Interviewer: How does a nanobody grip a surface where greasy side chains and exposed backbone lie among charges of both signs? That is the problem posed by this DUF2288 domain-containing protein from Alcanivoracaceae.

The target is: MAEPDDRALLKAKLNQETARADWRELQPFFARGQTVAVAGDLDLIEVAVAFAEDRVEQIRQWRAQGRVDAVSDDQARGWFDAGQDMWTLVVKPWVLVQPVRPH

The starting nanobody is: QVQLQESGGGLVQPGGSLRLSCAASGFTFSNYRMYWVRQAPEKGLEWVSTIGRDSSFLYYKDSVKGRFTVSRDNAKNTLYLQMNSLKPEDAAQYYCATMLDFLDPELYRGQGTQVTVSS

In silico complex, binder last:
Amino acid sequence: MAEPDDRALLKAKLNQETARADWRELQPFFARGQTVAVAGDLDLIEVAVAFAEDRVEQIRQWRAQGRVDAVSDDQARGWFDAGQDMWTLVVKPWVLVQPVRPH
Amino acid sequence: QVQLQESGGGLVQPGGSLRLSCAASGFTFSNYRMYWVRQAPEKGLEWVSTIGRDSSFLYYKDSVKGRFTVSRDNAKNTLYLQMNSLKPEDAAQYYCATMLDFLDPELYRGQGTQVTVSS
Repeated sequence: MAEPDDRALLKAKLNQETARADWRELQPFFARGQTVAVAGDLDLIEVAVAFAEDRVEQIRQWRAQGRVDAVSDDQARGWFDAGQDMWTLVVKPWVLVQPVRPH
Repeated sequence: QVQLQESGGGLVQPGGSLRLSCAASGFTFSNYRMYWVRQAPEKGLEWVSTIGRDSSFLYYKDSVKGRFTVSRDNAKNTLYLQMNSLKPEDAAQYYCATMLDFLDPELYRGQGTQVTVSS
């Protein structure tokens, strides 16, 4: 009898833990340098899996493409002023954030 | 190579004040968010305060809010922490710190400066 794939269990857990929050609610995490911006064209769950599995080379590739990086001071200010809604997902010590797109 | 040098620690009575300084070199100081962290004996590092690269954001641990003020002078490559109304629980080795790259999550910090609070 085959046991479930550990990665599939991880994805299911991460999917259940994904939450919607206003960026203004995430300030304590931003203050500690724990927030990571994820581009809208990436699957937040797949990025979270890469962080949980410590896939450093994949993360470097996304950063080189400008698609995954620490939230910058300028991004944070713009999102704060706009009250930007964020998909959020915790992979300790990181909080991954991705803007909720209209439509 | 990142170099951070903290100074200004010392012995004060409860309710006293100290001003810590941190001289920075080896990186473009004005491009980086800066942190104050502290470590009491036999404890891990504890975050105290954060300041944005142009001082646009100031954040504090709740227990120091209203008593501590972080500031920076980018022309002098210097970070400051004004500590007022000091309490015994504030006694610790204080470090200024930065993170150059989130993929290398090590906080770069100096040797620290000791703050002792005793009656």

Designer: It has to cover nonpolar surface while finding partners for the polar groups it buries. All structures and outcomes here are computed predictions, and none is a measurement. Numbering is sequential along each chain and follows no antibody scheme.

Interviewer: What happens with R33G in CDR1 plus D54S in CDR2?

Designer: That variant ranks far lower than the start, with no reliable pose. Binder Arg33 had touched target Phe30, hydrogen-bonded to the Val71 backbone and paired with Asp73. Losing that probably outweighs any relief of the repulsion between binder Asp54 and target Asp73, though the swaps aren't separated.

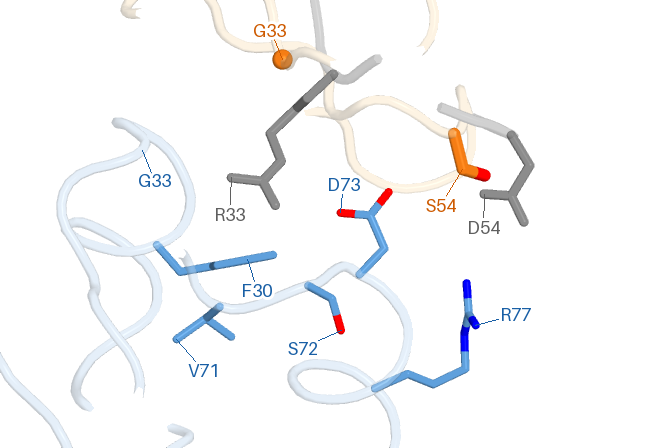
R33G and D54S near target Phe30, Val71 and Asp73, with old side chains gray, new ones orange and target residues blue. These views use one predicted model apiece and draw its polar contacts as dashes; only those that persist from model to model count as bonds in the text.

Interviewer: And R53E, a charge reversal in CDR2?

Designer: It ranks about the same, so the start remains the incumbent. A salt bridge to target Asp74 gives way to a like charge near Asp73, but the binder's backbone hydrogen bond to Asp73 survives. That bridge seems to contribute little.

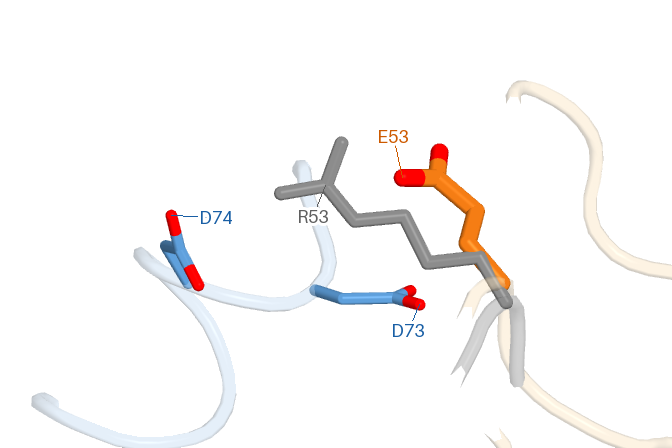
R53E beside target Asp73 and Asp74.

Interviewer: What about T50Q with Y59W, both in CDR2?

Designer: They come out far behind in the prediction, without a dependable pose. Binder Thr50 had bonded to the backbone of target Ala31, while binder Tyr59 bonded to target Gln27 and covered Phe30 and Ala31. Larger side chains may not fit, but either swap could be responsible.

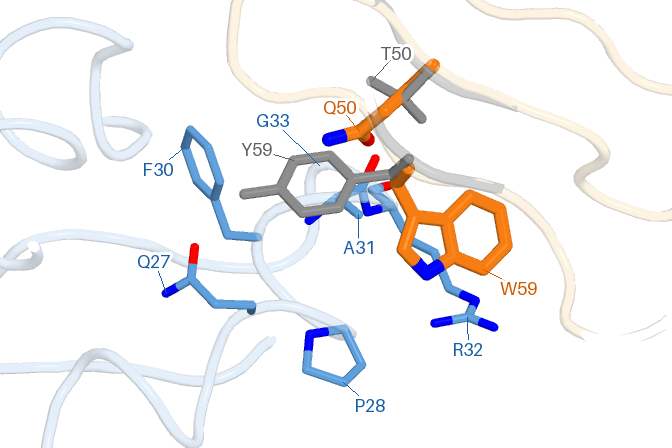
T50Q and Y59W laid onto the earlier pose, near target Gln27, Phe30 and Ala31.

Interviewer: How does R33D fare?

Designer: It is predicted to impair binding. The arginine's packing, hydrogen bond and salt bridge disappear, and a carboxylate now faces target Asp73. Attraction has presumably become repulsion.

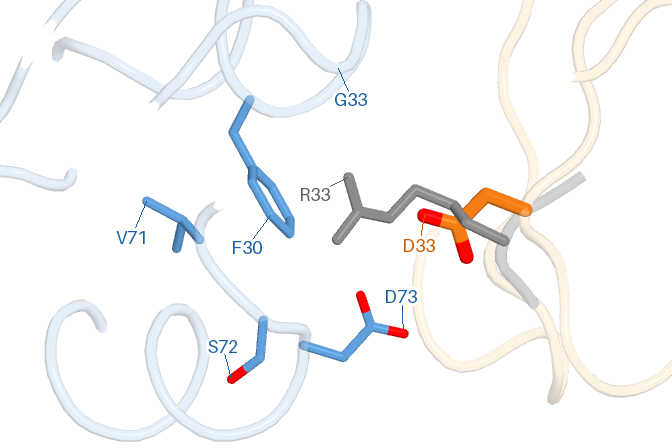
R33D with target Phe30, Val71 and Asp73.

Interviewer: And Y35W in CDR1?

Designer: It is predicted to be harmless, but isn't kept. Tryptophan rests on target Arg32 as tyrosine did and adds a hydrogen bond to the Ala31 backbone, while binder Arg33 gains one to the backbone of target Phe30. Extra bonds need not raise the ranking.

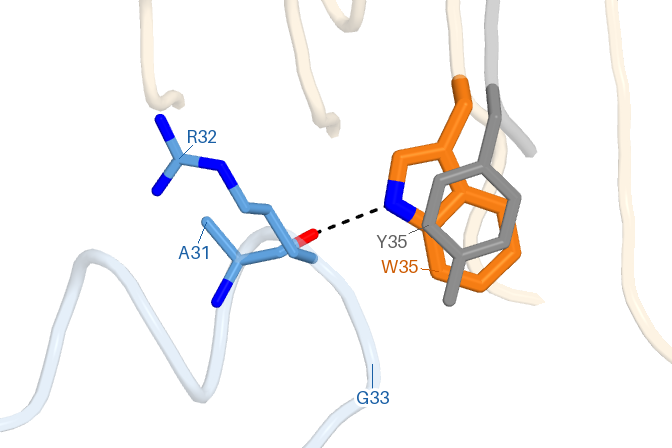
Y35W beside target Ala31, Arg32 and Gly33.

Interviewer: What does M99K do in CDR3?

Designer: It is predicted to improve binding and becomes the incumbent. Methionine had no lasting contact, and lysine only grazes target Gly33, but neighboring contacts shift. Binder Asp101 switches its salt bridge from target Arg63 to Arg60. Binder Phe102 trades packing on target Phe51 and Trp94 for a backbone hydrogen bond to Trp94, and binder Leu103 reaches Phe51. The benefit may be indirect.

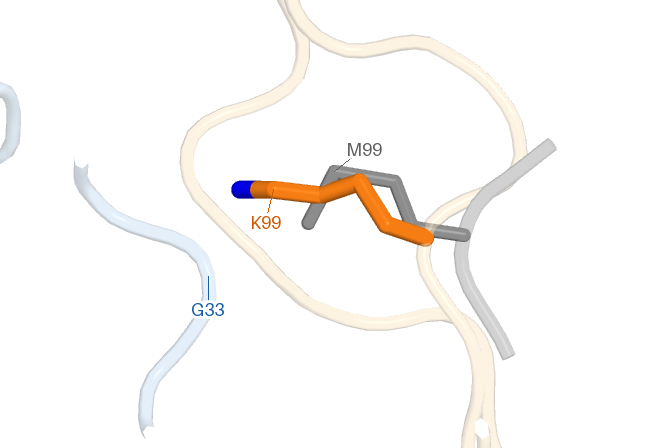
M99K next to target Gly33.

Interviewer: And F102N in the same loop?

Designer: It ranks higher and is carried forward with Lys99. Phenylalanine lay against target Val36, Ile59, Arg63, Asp69 and Ala70, whereas asparagine keeps only Ala70. However, binder Lys99 now bonds to the backbone of target Gly33, and binder Asp101 returns to target Arg63. Binder Leu103 also meets Arg63, leaving target Phe51 and Ile59. A smaller residue may let the loop settle better.

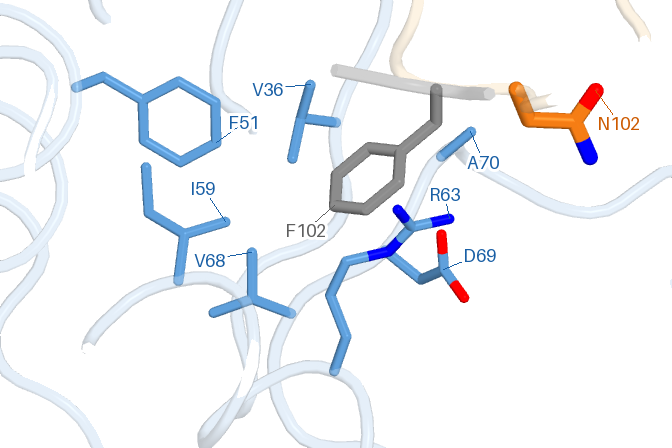
F102N among target Val36, Ile59, Arg63, Asp69 and Ala70.

Interviewer: What about L103I next door?

Designer: It comes out behind in the prediction. Both isomers contact target Val36, Arg63, Asp69 and Ala70, but isoleucine exchanges Trp94 for Phe51. Branching closer to the backbone may suit this patch less well.

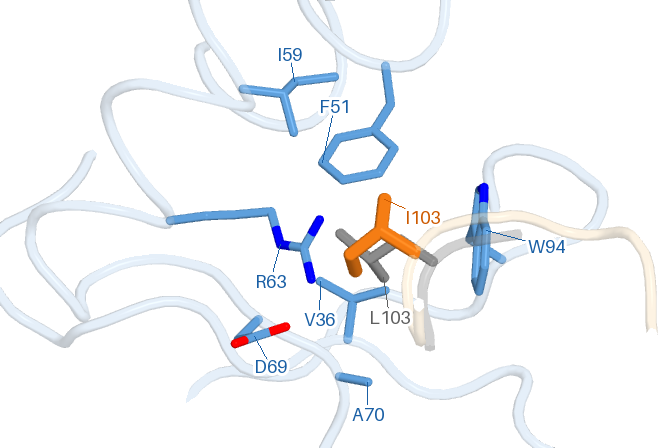
L103I amid target Val36, Phe51, Ala70 and Trp94.

Interviewer: And S56K in CDR2?

Designer: The ranking is essentially unchanged, and serine stays. Its hydrogen bond to target Arg77 is replaced by lysine packing against that residue, apparently an even trade.

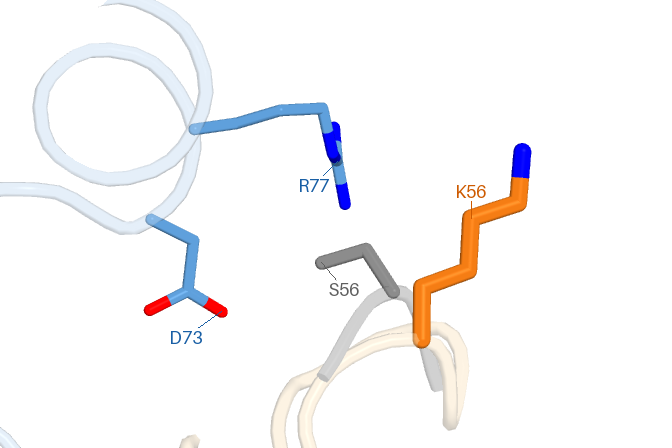
S56K near target Asp73 and Arg77.

Interviewer: How do D54W and F57K do together?

Designer: They are predicted to be very harmful. Binder Asp54 only brushed target Arg77, and tryptophan finds no stable partner. Binder Phe57 had covered target Phe30 and Asp73, whereas lysine lies against Arg77. The binder also loses its salt bridge to target Asp74 and hydrogen bond to Gln27. Losing the ring is a plausible cause, but this pair can't establish it.

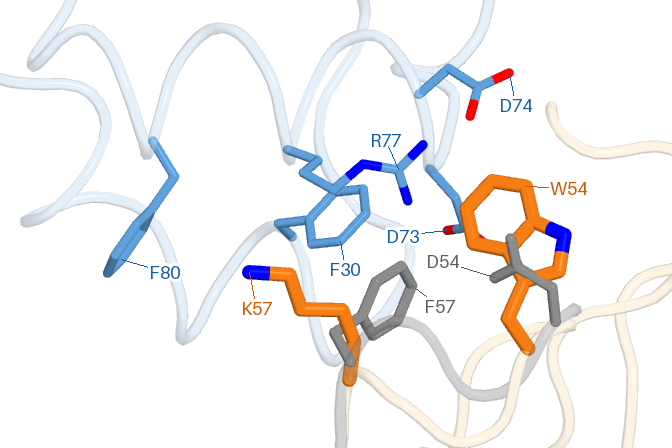
D54W and F57K with target Phe30, Asp73 and Arg77.

Interviewer: What of R33W with N102I?

Designer: The variant ranks about level and isn't adopted. Binder Trp33 keeps contact with target Phe30 and hydrogen-bonds to Asp73, perhaps substituting for arginine. Binder Ile102 touches target Ala70 as asparagine did. Elsewhere, binder Arg53 loses its bonds to target Asp73 and Asp74, and binder Tyr59 leaves target Phe30, so gains and losses could be cancelling.

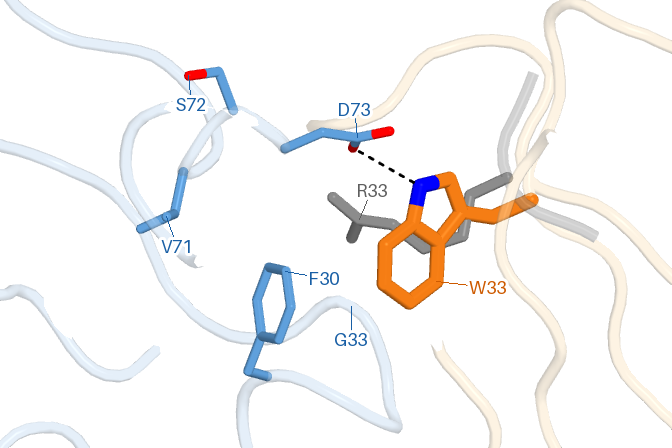
R33W beside target Phe30, Val71 and Asp73.

Interviewer: And F57R alone?

Designer: It ranks lower. Aromatic packing on target Phe30 and Asp73 is replaced by a positive charge near Arg77, and binder Arg33, Thr50 and Arg53 each lose contact in part. Lost packing and repulsion probably both contribute.

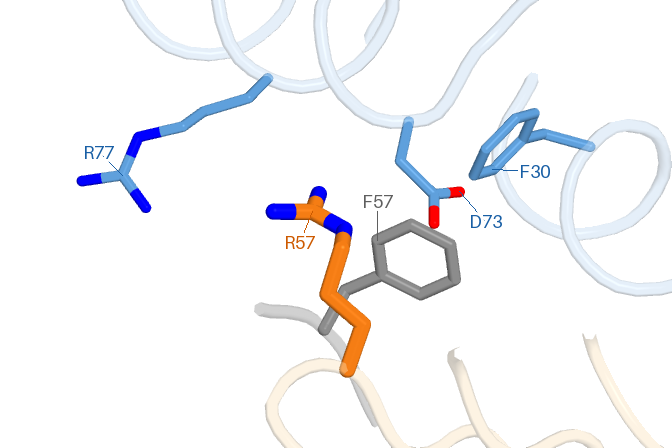
F57R near target Phe30, Asp73 and Arg77.

Interviewer: What happens with T50S and K99R?

Designer: They come out ahead in the prediction, and both enter the incumbent. Serine keeps threonine's hydrogen bond to the backbone of target Ala31 but drops its packing. Arginine bonds to the backbones of target Arg32 and Gly33, where lysine reached only Gly33. Binder Pro105 gains target Pro93, while bonds to target Val71 and Asp74 lapse. Arginine's broad set of donors suits backbone carbonyls, though neither swap can be credited alone.

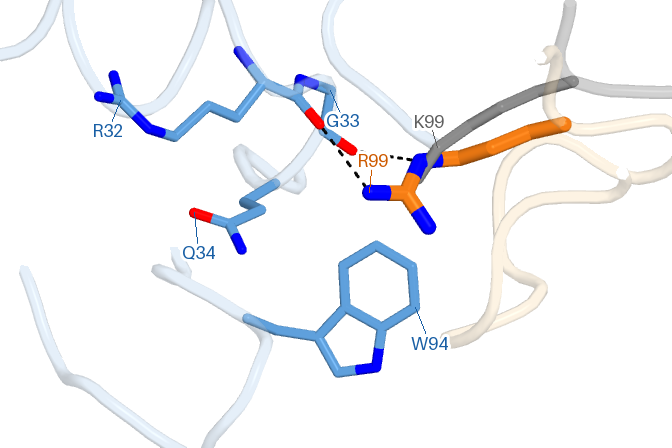
K99R with target Arg32, Gly33, Gln34 and Trp94.

Interviewer: And S50G with L103I?

Designer: They rank far lower, and no trustworthy pose emerges. Serine had held the backbone of target Ala31, and leucine the patch around target Val36 and Trp94. L103I was already unfavorable alone, and removing the hydroxyl may compound it.

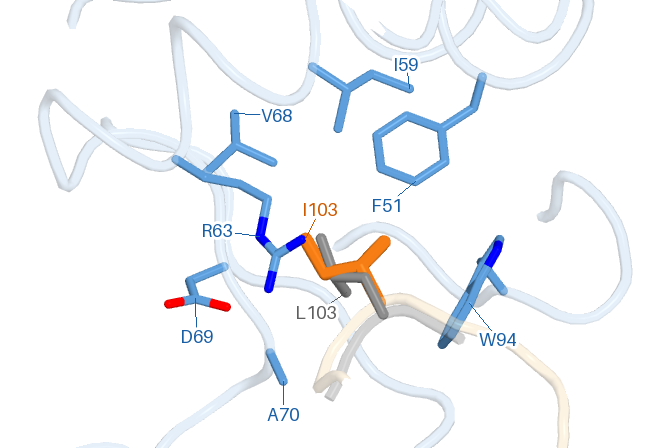
L103I near target Phe51, Arg63, Ala70 and Trp94.

Interviewer: How about R53M with S56Y?

Designer: The pair is predicted to be neutral, so the incumbent stands. The old residues only skimmed target Asp73 and Arg77. Methionine rests against Asp73 and bonds to it through the binder backbone, while tyrosine leans on Arg77. The contacts don't explain why this brings no gain.

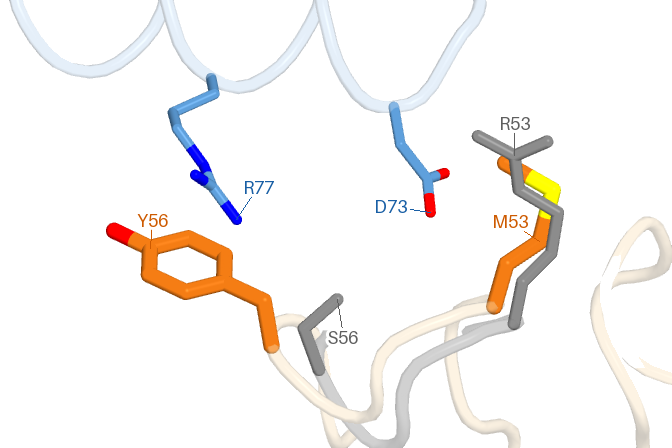
R53M and S56Y beside target Asp73 and Arg77.

Interviewer: And R53K?

Designer: It ranks about the same and isn't retained. Either side chain makes only glancing contact with target Asp73, consistent with a tolerant position.

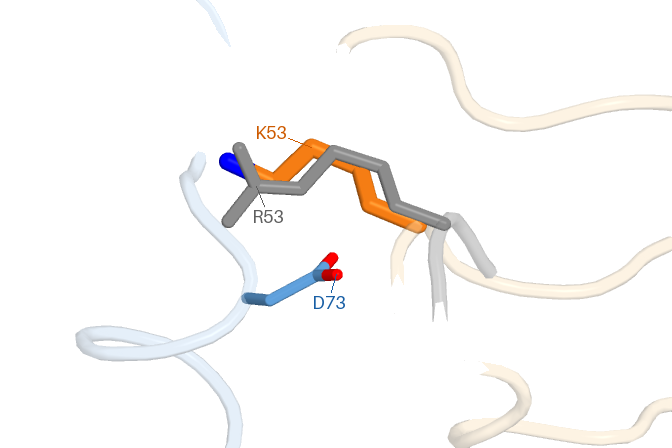
R53K next to target Asp73.

Interviewer: What does N102F do in this background?

Designer: Restoring phenylalanine is predicted to impair binding. The ring spreads beyond target Ala70 onto Val36, Phe51, Arg63, Val68 and Asp69. Meanwhile binder Leu103 loses target Val36, binder Asp101 its bridge to target Arg63, and binder Arg99 its bond to target Arg32. The ring seems to gain contacts at its neighbors' expense.

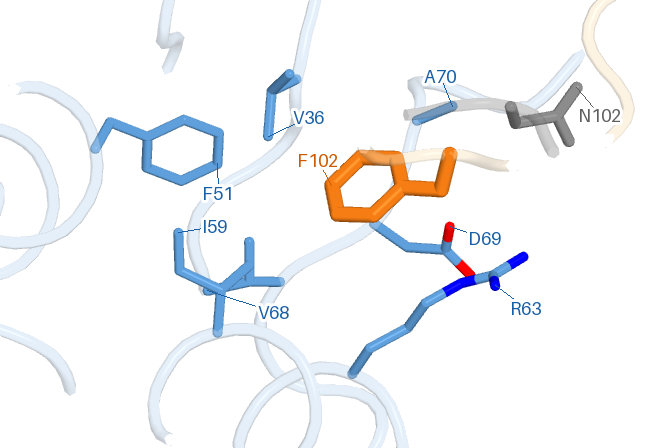
N102F among target Val36, Phe51, Arg63 and Ala70.

Interviewer: And L103E?

Designer: It comes out far behind in the prediction. Glutamate abandons leucine's patch around target Val36 and Trp94 for Ile59 and a salt bridge with Arg60, and binder Arg99 loses its bond to target Arg32. Burying a carboxylate is costly, and the new ion pair apparently can't replace the nonpolar packing.

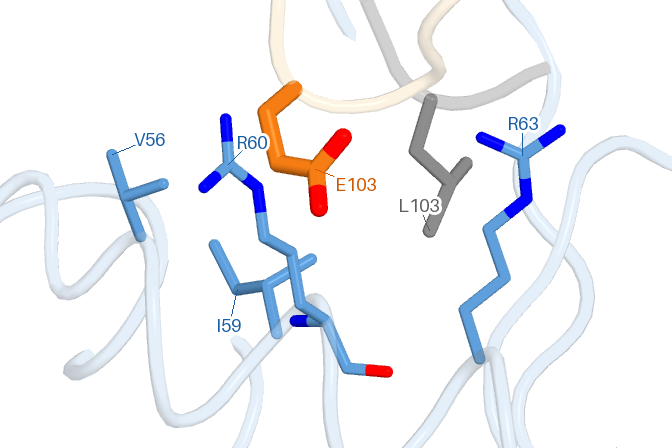
L103E, with the old binder laid onto the new pose, near target Ile59, Arg60 and Arg63.

Interviewer: What about Y59L with the CDR3 swap D104V?

Designer: They are predicted to impair binding severely. Leucine still covers target Phe30 and Ala31 but can't make tyrosine's hydrogen bond to Gln27. Binder residue 104 hardly meets target Trp94 in either form. The missing bond may matter, though an effect of valine on loop shape can't be excluded.

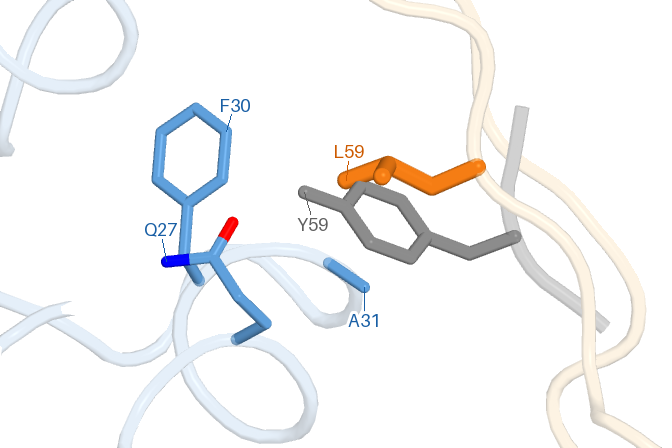
Y59L beside target Gln27, Phe30 and Ala31.

Interviewer: Which design is best overall?

Designer: The one carrying T50S, M99R and F102N. It ranks far higher than the start, and its interface is predicted with confidence.

Its sequence is: QVQLQESGGGLVQPGGSLRLSCAASGFTFSNYRMYWVRQAPEKGLEWVSSIGRDSSFLYYKDSVKGRFTVSRDNAKNTLYLQMNSLKPEDAAQYYCATRLDNLDPELYRGQGTQVTVSS

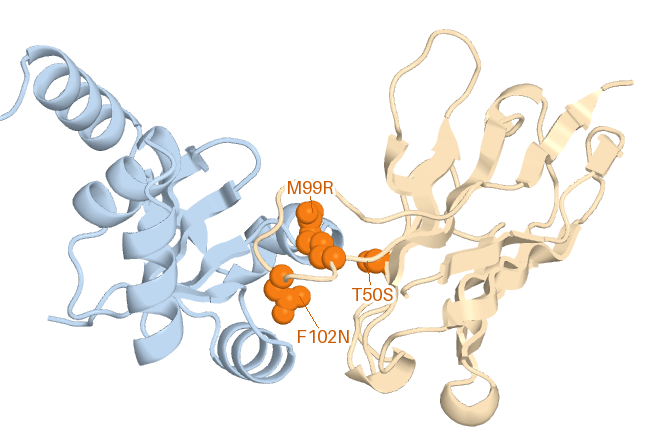
The final complex, with the target pale blue, the binder pale orange and side chains that differ from the start as orange spheres.

Interviewer: So what does this target want from a binder?

Designer: The predictions favor aromatic cover around target Phe30 and Ala31, supplied by binder Phe57 and Tyr59, with the tyrosine also bonding to target Gln27. Binder Tyr35 and framework Trp47 rest against target Arg32. Binder position 33 appears to need a side chain that both covers target Phe30 and bonds to Asp73, as arginine does and tryptophan may. The target's exposed backbone from Ala31 to Gly33 is met by a small hydroxyl residue at binder position 50 and a long, positive donor at 99.

Further along CDR3, they favor leucine at 103 and a modest residue such as asparagine at 102, with binder Asp101 paired to target Arg63. Binder positions 53 and 56 tolerate varied chemistry. The predictions argue against acids at binder positions 33 and 103, positive charge at 57, isoleucine at 103 and phenylalanine at 102, where a residue rich in contacts seems to leave the loop as a whole worse off.